# Changing a minibinder against a DinB superfamily protein

The target was a DinB superfamily protein from Actinomycetes.

Target sequence: MTTSESTELTRTLAELRAGVRVTVRDLTDADIAKRTTVSELTLGGIIKHLTQGERAWTHIMCARPGVPDRMFDTSQYYLDGESLASLLADYEAAAAETDAAVAALSDLSATVPLPEAPWHPGVINHWSARRILLHLVKETAQHAGHADLIRESLDGAQSTGA

Starting binder: GKMILISEKLIDDLLEILKKYNPRFAKKDKKDIRNYFSAVKKVTEKEAIKRLELVIFWFPVDHKLKIVKEFKKKIKELN

Modelled complex:
């Protein structure tokens, strides 16, 4: 039996993911690779990062051994030949993995260790599943906002013929 | 990869970059970061960047990307 809280968290995250997907509707692989602001962020890079982030944090939330793959690599924000279709499919798969992990939780207050920070050896922070889910909500909402502005810049730049 | 020297000058430049993007950066964190980078003498650029990525994990994404870019520039200037 799922809790009302876990249902509200996954519903909120699903709504935010849907908002991200809307920002790339009708775009090409070339469009999602474009940098349209002073930031280095692209629509494709945002989807790639959010996908990796969901997998990394569910790895931690489930107390799986090891450090999540590519968790710290800034390369996760940059495209390396991925298509829009493949990014969206991978994002959907990661979302399903997150939802399955949440459905298996019995206690959102239970804590897990975060990866140790090597420059602070011996200091291990602990987060509850609740805090991990709130972190995913925060990350997705923040990047959905970035994606909205990037998409607006793309459409505005293409509003007149040359 | 190509080996680079983690000099005191490079660490000083890194700390100035970090201060630029996170002006509330604690003095204790500065010391720990210097110690972390001083623990190695020569590494590849890839390893130096990996160490930086671990330090700035919690920084805003736009700042992380800019910090990495600026640090790579300093590595080239000093090596």
């Amino acid at each position: 039996m799922t809790t009302s809280e876990s249902t509200e968290l996954t519903r909120t995250l699903a709504e935010l993911r849907a908002g991200v997907r809307v920002t790339v509707r009708d775009l090409t692989d070339a469009d999602i690779a474009k940098r349209t602001t002073v930031s280095e962020l692209t629509l494709g890079g945002i989807i790639k990062h959010l996908t990796q982030g969901e997998r990394a944090w569910t790895h931690i939330m489930c107390a799986r051994p090891g450090v999540p793959d590519r968790m710290f690599d800034t390369s996760q924000y940059y495209l390396d030949g991925e298509s829009l279709a493949s990014l969206l499919a991978d994002y959907e798969a990661a979302a399903a993995e997150t939802d399955a992990a949440v459905a298996a939780l019995s206690d959102l207050s239970a804590t897990v260790p975060l990866p140790e920070a090597p420059w602070h050896p011996g200091v291990i922070n602990h987060w509850s599943a609740r805090r991990i889910l709130l972190h995913l909500v925060k990350e997705t909402a923040q990047h959905a906002g970035h994606a909205d502005l990037i998409r607006e810049s793309l459409d505005g730049a293409q509003s007149t013929g040359a | 990869g190509k080996m680079i020297l983690i000099s005191e000058k490079l660490i000083d430049d890194l700390l100035e970059i970090l201060k630029k993007y996170n002006p509330r950066f604690a003095k204790k964190d500065k010391k720990d970061i210097r110690n972390y980078f001083s623990a190695v003498k020569k590494v590849t650029e890839k390893e130096a960047i990996k160490r930086l990525e671990l330090v700035i994990f919690w920084f805003p994404v736009d700042h992380k990307l800019k910090i990495v870019k600026e640090f790579k520039k300093k590595i080239k200037e000093l090596n």

All structures and outcomes here were computed, so they reflect predictions and not measured binding.

## Round 1: Leu54 to Glu, Leu65 to Ile

These two binder changes weakened predicted binding and were dropped. Glu54, in helix 3, kept leucine's contacts with target Phe72 and Pro118 and added a backbone hydrogen bond to Trp119. In helix 4, Leu65 had rested against target Thr74, Tyr77 and Tyr78, but Ile65 found no lasting partner. Isoleucine branches nearer the backbone, which may have spoiled the fit.

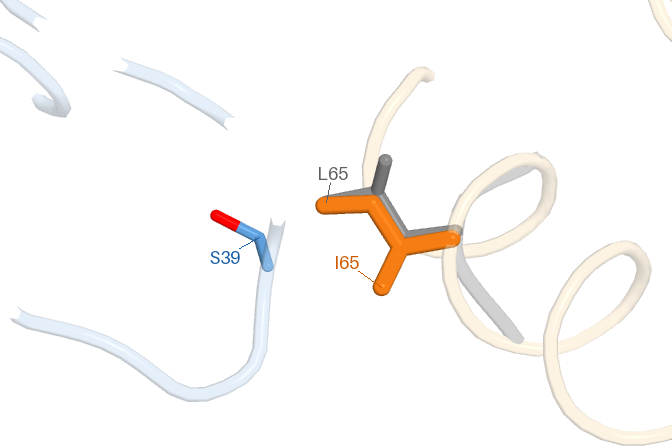
Leu65 to Ile with target Ser39, the old binder overlaid on the new pose (old side chain gray, new orange, target blue). Dashes in these pictures mark polar contacts in a single prediction; the text counts only contacts that most of the models share.

## Round 2: Asp32 to Glu, Val68 to Trp

The pair badly underperformed the starting design in silico. Asp32, in helix 2, had hydrogen-bonded to target His120, while Val68 in helix 4 only grazed target Thr74. Tryptophan may have been too bulky, but the variant could not be placed reliably enough to tell.

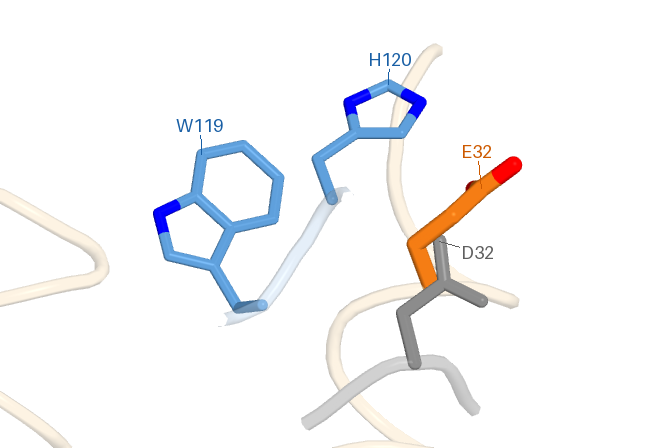
Asp32 to Glu with target Trp119 and His120.

## Round 3: Asp32 to Gln, Glu53 to Ser

By the model, this variant was far less likely to bind, and its placement was uncertain. Glu53, in helix 3, had hydrogen-bonded to target Thr74, including its backbone, despite the like charge of nearby Asp73. Serine probably could not reach as far, and Gln32 also removed the charge facing target His120.

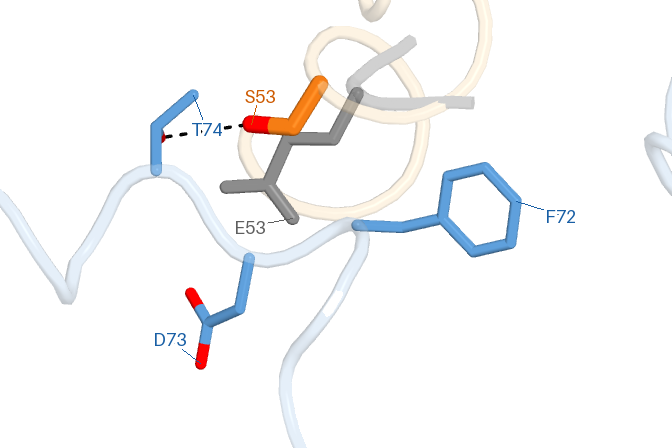
Glu53 to Ser with target Phe72, Asp73 and Thr74.

## Round 4: Asp29 to Glu, Lys64 to Glu, Leu65 to Lys

Predicted binding was much weaker, with no dependable pose. Asp29, in helix 2, had hardly met the target, but Lys64 had hydrogen-bonded to target Tyr77, which Leu65 also touched. Reversing one charge and adding another beside this ring plausibly disrupted helix 4's seating.

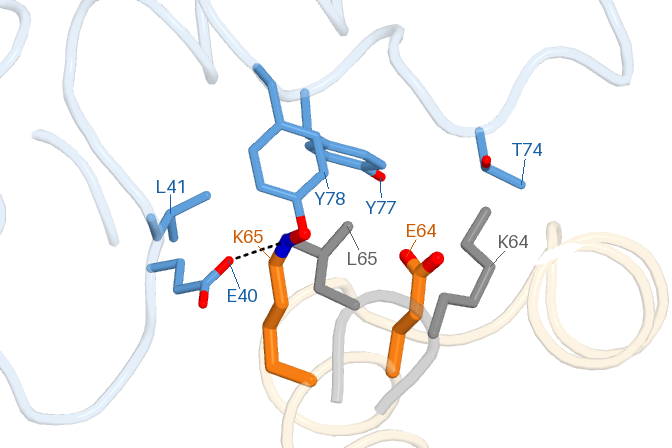
Lys64 to Glu and Leu65 to Lys with target Glu40, Leu41, Thr74, Tyr77 and Tyr78.

## Round 5: Tyr36 to Met, Asp62 to Leu

The result was a far poorer predicted binder, without a trustworthy placement. Helix 2 lost the ring that had lain against target Pro118 and Trp119, and leucine could not replace Asp62's hydrogen bond from helix 4 to target Ser39. Either loss could have mattered.

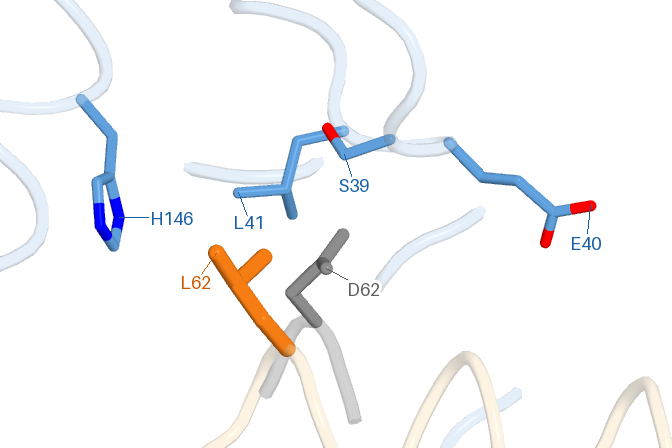
Asp62 to Leu with target Ser39, Glu40, Leu41 and His146.

## Round 6: Asp29 to His, Leu54 to Gln, Val61 to Ala

This trio outperformed the start in silico and became the working design. His29 settled against target Trp119, as did binder Phe25, Asp32 and Ile33. Gln54 kept leucine's contacts and gained a backbone hydrogen bond to the same tryptophan. In helix 4, the smaller Ala61 retained target Tyr77 but released Leu41 and His143. Enclosing Trp119's broad ring may have helped, though no single change could be credited.

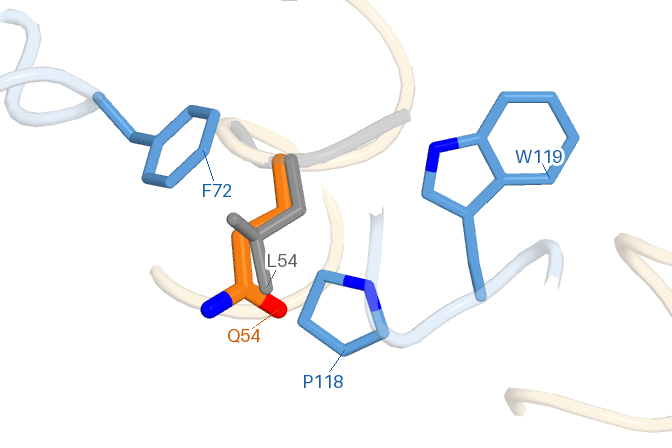
Leu54 to Gln with target Phe72, Pro118 and Trp119.

## Round 7: Tyr36 to Leu, Gln54 to Ser

Together these were predicted to be harmful. Both smaller side chains lost a target partner, Pro118 for Leu36 and Phe72 for Ser54, and binder Ile33 left Trp119. Thinner packing over these nonpolar rings was a likely cause.

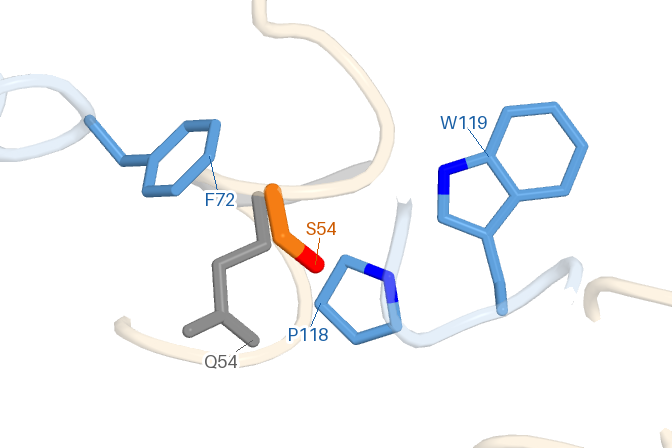
Gln54 to Ser with target Phe72, Pro118 and Trp119.

## Round 8: Leu65 to Ile, Lys69 to Pro

Predicted binding fell sharply. Ile65 exchanged leucine's contacts with target Glu40, Thr74, Tyr77 and Tyr78 for Leu41. Pro69 gave up lysine's salt bridge to Glu40 and, lacking a backbone amide hydrogen, may also have distorted helix 4.

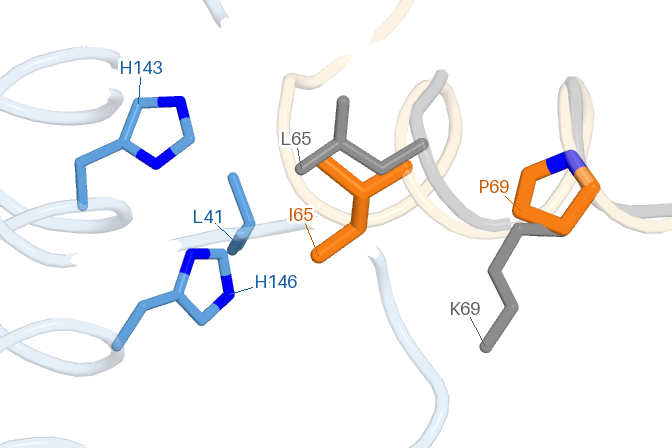
Leu65 to Ile and Lys69 to Pro with target Leu41, His143 and His146, the old binder overlaid on the new pose.

## Round 9: Asp32 to Glu, His63 to Ala

This pair gave a better predicted binder and was carried forward. Glu32, one carbon longer than aspartate, kept the hydrogen bond to target His120 and packed against it as well as Trp119. Position 63, in helix 4, had no persistent contact either way. Glutamate's success here suggested that Trp68 had been the trouble in round 2.

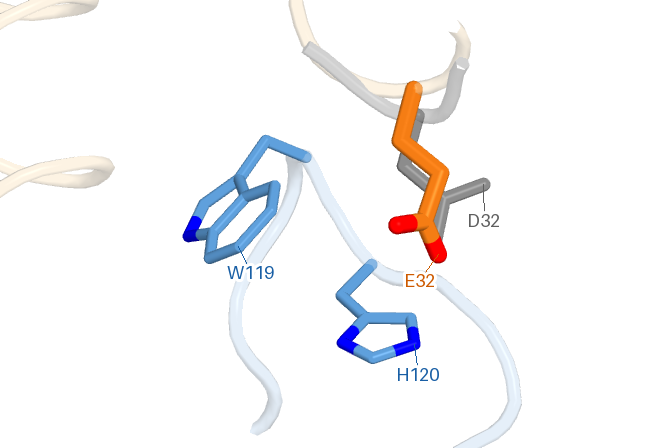
Asp32 to Glu with target Trp119 and His120.

## Round 10: Glu53 to Asp, Gln54 to Leu, Ala61 to Leu

These changes greatly underperformed the working design in silico. Asp53 and Leu54 preserved their predecessors' contacts, and Leu61 added target Leu41 and His143. However, binder Asp62 loosened from target Ser39 and Glu40, and binder Leu65 left Thr74. The larger residue at 61 may have nudged helix 4 out of position.

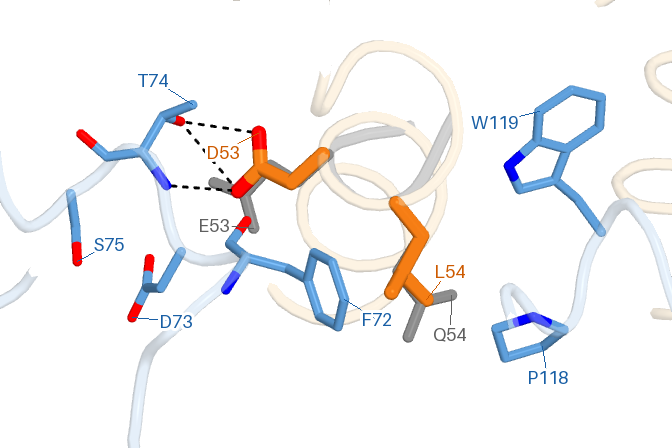
Glu53 to Asp and Gln54 to Leu with target Phe72, Asp73, Thr74, Ser75, Pro118 and Trp119.

## Round 11: Glu32 to Asp, Trp58 to Tyr

The model judged this variant much less likely to bind. Asp32 lost target His120, and binder Asp62 lost its hydrogen bond to the target's Glu40 backbone. Tyr58, in the loop after helix 3, still met target Trp57 and Trp127, though its smaller ring may have covered them less well.

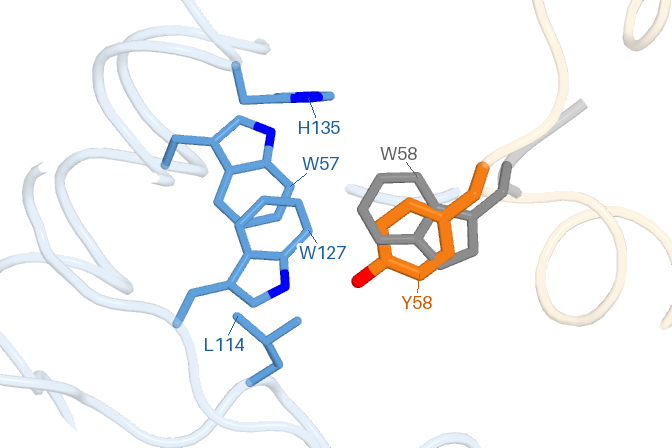
Trp58 to Tyr with target Trp57, Leu114, Trp127 and His135.

## Round 12: His29 to Phe, Glu53 to His, Trp58 to Asn

The combination was predicted to be very harmful and left the pose unresolved. Phe29 kept a ring where histidine had met target Trp119. Likelier culprits were the loss of Glu53's carboxylate and the small, polar Asn58 replacing a ring that had leaned on two target tryptophans.

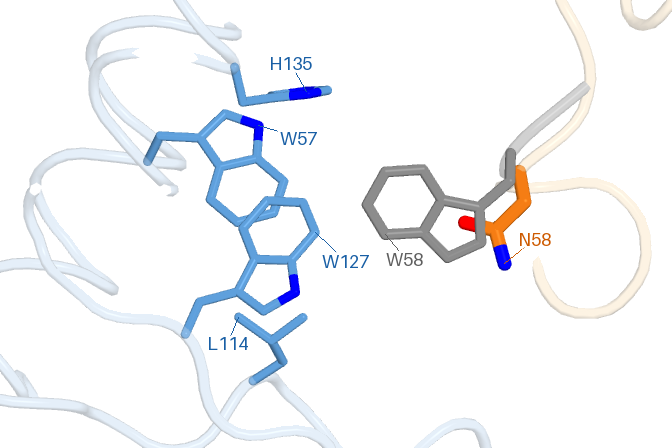
Trp58 to Asn with target Trp57, Leu114, Trp127 and His135, the variant overlaid on the earlier pose.

## Round 13: Ile33 to Lys, Glu53 to Asp, Val68 to Thr

Predicted binding was far weaker, and no reliable arrangement emerged. Lys33 put a charge where isoleucine had offered target Trp119 a nonpolar surface. Asp53 had kept its contacts in round 10 and position 68 was peripheral, so lysine was a reasonable but unproven suspect.

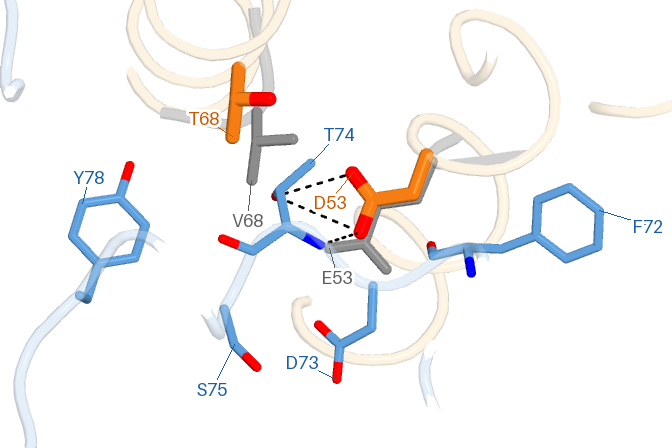
Glu53 to Asp and Val68 to Thr with target Phe72, Asp73, Thr74, Ser75 and Tyr78.

## Round 14: Glu32 to Asp, Val55 to Ala

Shortening both side chains produced a much poorer predicted binder. Asp32 again lost target His120. Ala55, in helix 3, still touched target Trp119, but binder Gln54 lost its backbone hydrogen bond there and Glu53 left target Phe72, suggesting that the helix had shifted.

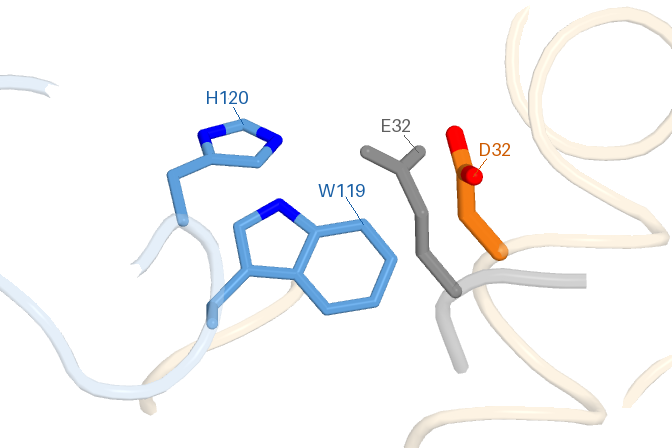
Glu32 to Asp with target Trp119 and His120.

## Round 15: Glu53 to Gln, Leu65 to Ile

Though chemically conservative, the pair underperformed heavily in silico and had no credible pose. Glutamine removed the charge clash with target Asp73 but may have made weaker hydrogen bonds to Thr74. Ile65 had already missed the target's tyrosines in rounds 1 and 8.

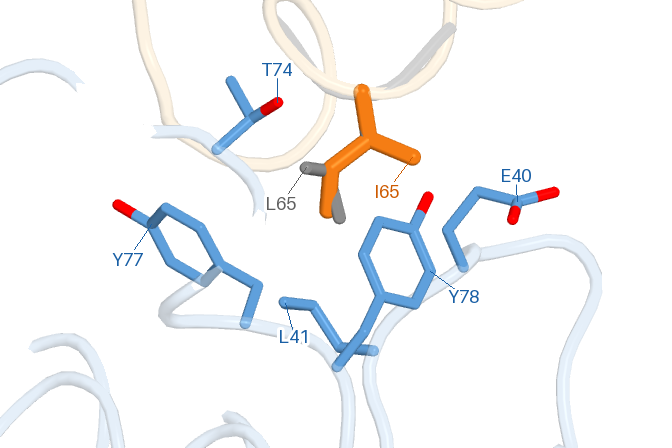
Leu65 to Ile with target Glu40, Leu41, Thr74, Tyr77 and Tyr78, the variant overlaid on the earlier pose.

## Round 16: Ala39 to Ser, Pro60 to Asn

These binder changes strengthened predicted binding and joined the working design. Neither position, in helix 2 and the loop before helix 4 respectively, contacted the target consistently before or after. Binder Lys66 gained a hydrogen bond to the backbone of target Val38. Removing proline may have let helix 4 adjust, but any such effect was indirect.

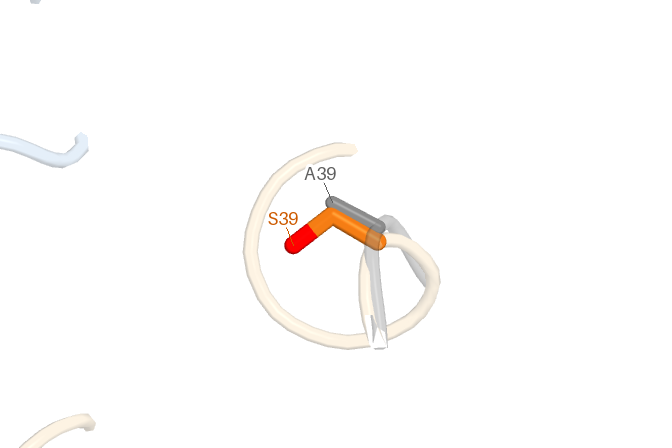
Binder Ala39 to Ser, with no target residue close enough to draw.

## Round 17: Gln54 to Tyr, Lys69 to Glu

This variant was less likely to bind, by the model. Tyr54 retained glutamine's contacts, whereas Glu69 lost the salt bridge to target Glu40. Any relief from removing a positive charge near target Arg35 apparently did not compensate.

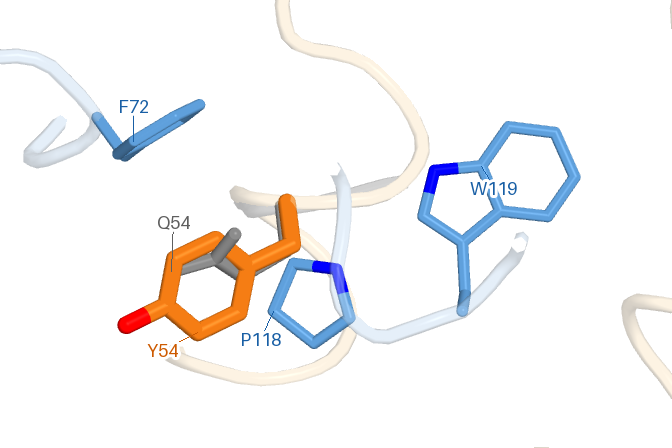
Gln54 to Tyr with target Phe72, Pro118 and Trp119.

## Round 18: Ile33 to Gly, Lys66 to Gln

The two changes were predicted to be strongly harmful. Gly33, with no side chain, lost target Trp119, while Gln66 lost the bond to Val38 and only skimmed that target loop. Hydrogen bonds from binder Glu32 and Gln54 also vanished, suggesting wider loosening.

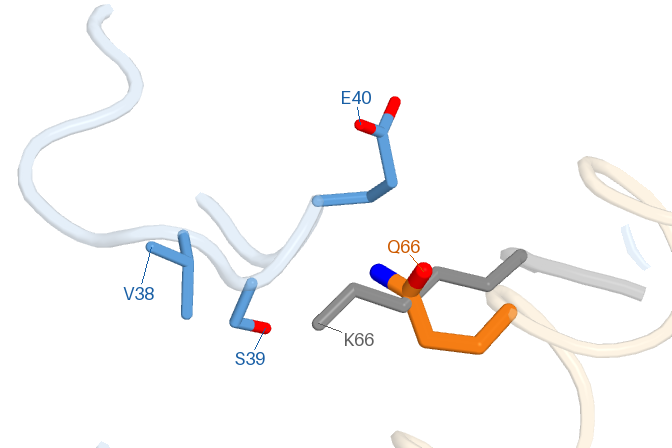
Lys66 to Gln with target Val38, Ser39 and Glu40.

## What this target wants from a binder

The best design came from round 16 and included the changes from rounds 6 and 9. It was a far better predicted binder than the start, with a confidently modelled interface.

Final binder: GKMILISEKLIDDLLEILKKYNPRFAKKHKKEIRNYFSSVKKVTEKEAIKRLEQVIFWFNADAKLKIVKEFKKKIKELN

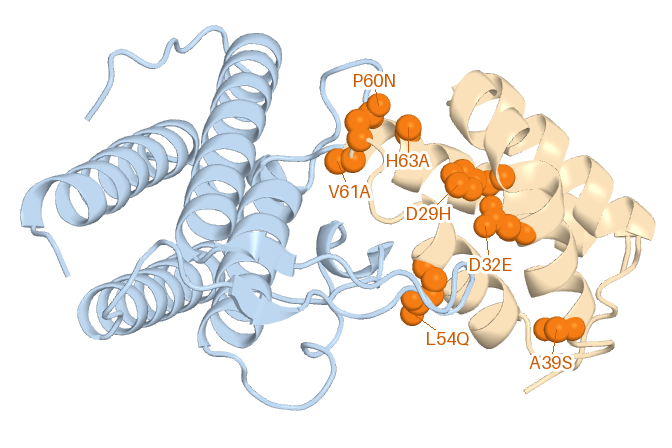
The final complex, target pale blue and binder pale orange, with side chains that differ from the start as orange spheres.

The predictions favored surrounding target Trp119 with rings and nonpolar side chains, here binder Phe25, His29, Ile33, Tyr36 and Val55, with Glu32 reaching His120. Binder Gln54 spanned target Phe72 and Pro118, and Glu53 supplied a carboxylate to target Thr74. The binder's large aromatics Phe57 and Trp58 covered target Trp57 and, respectively, Phe72 and Trp127.

Along helix 4, the predictions favored a small Ala61, with Lys64 and Leu65 against target Tyr77. Binder Asp62, Lys66 and Lys69 held the target's Val38 to Glu40 loop through hydrogen bonds and a salt bridge.

Changes that the predictions disfavored included shrinking or charging the nonpolar residues around target Trp119, replacing binder Glu53, Trp58 or Leu65, and removing the lysines facing target Glu40. Because changes always came in groups, each of these preferences remained an inference.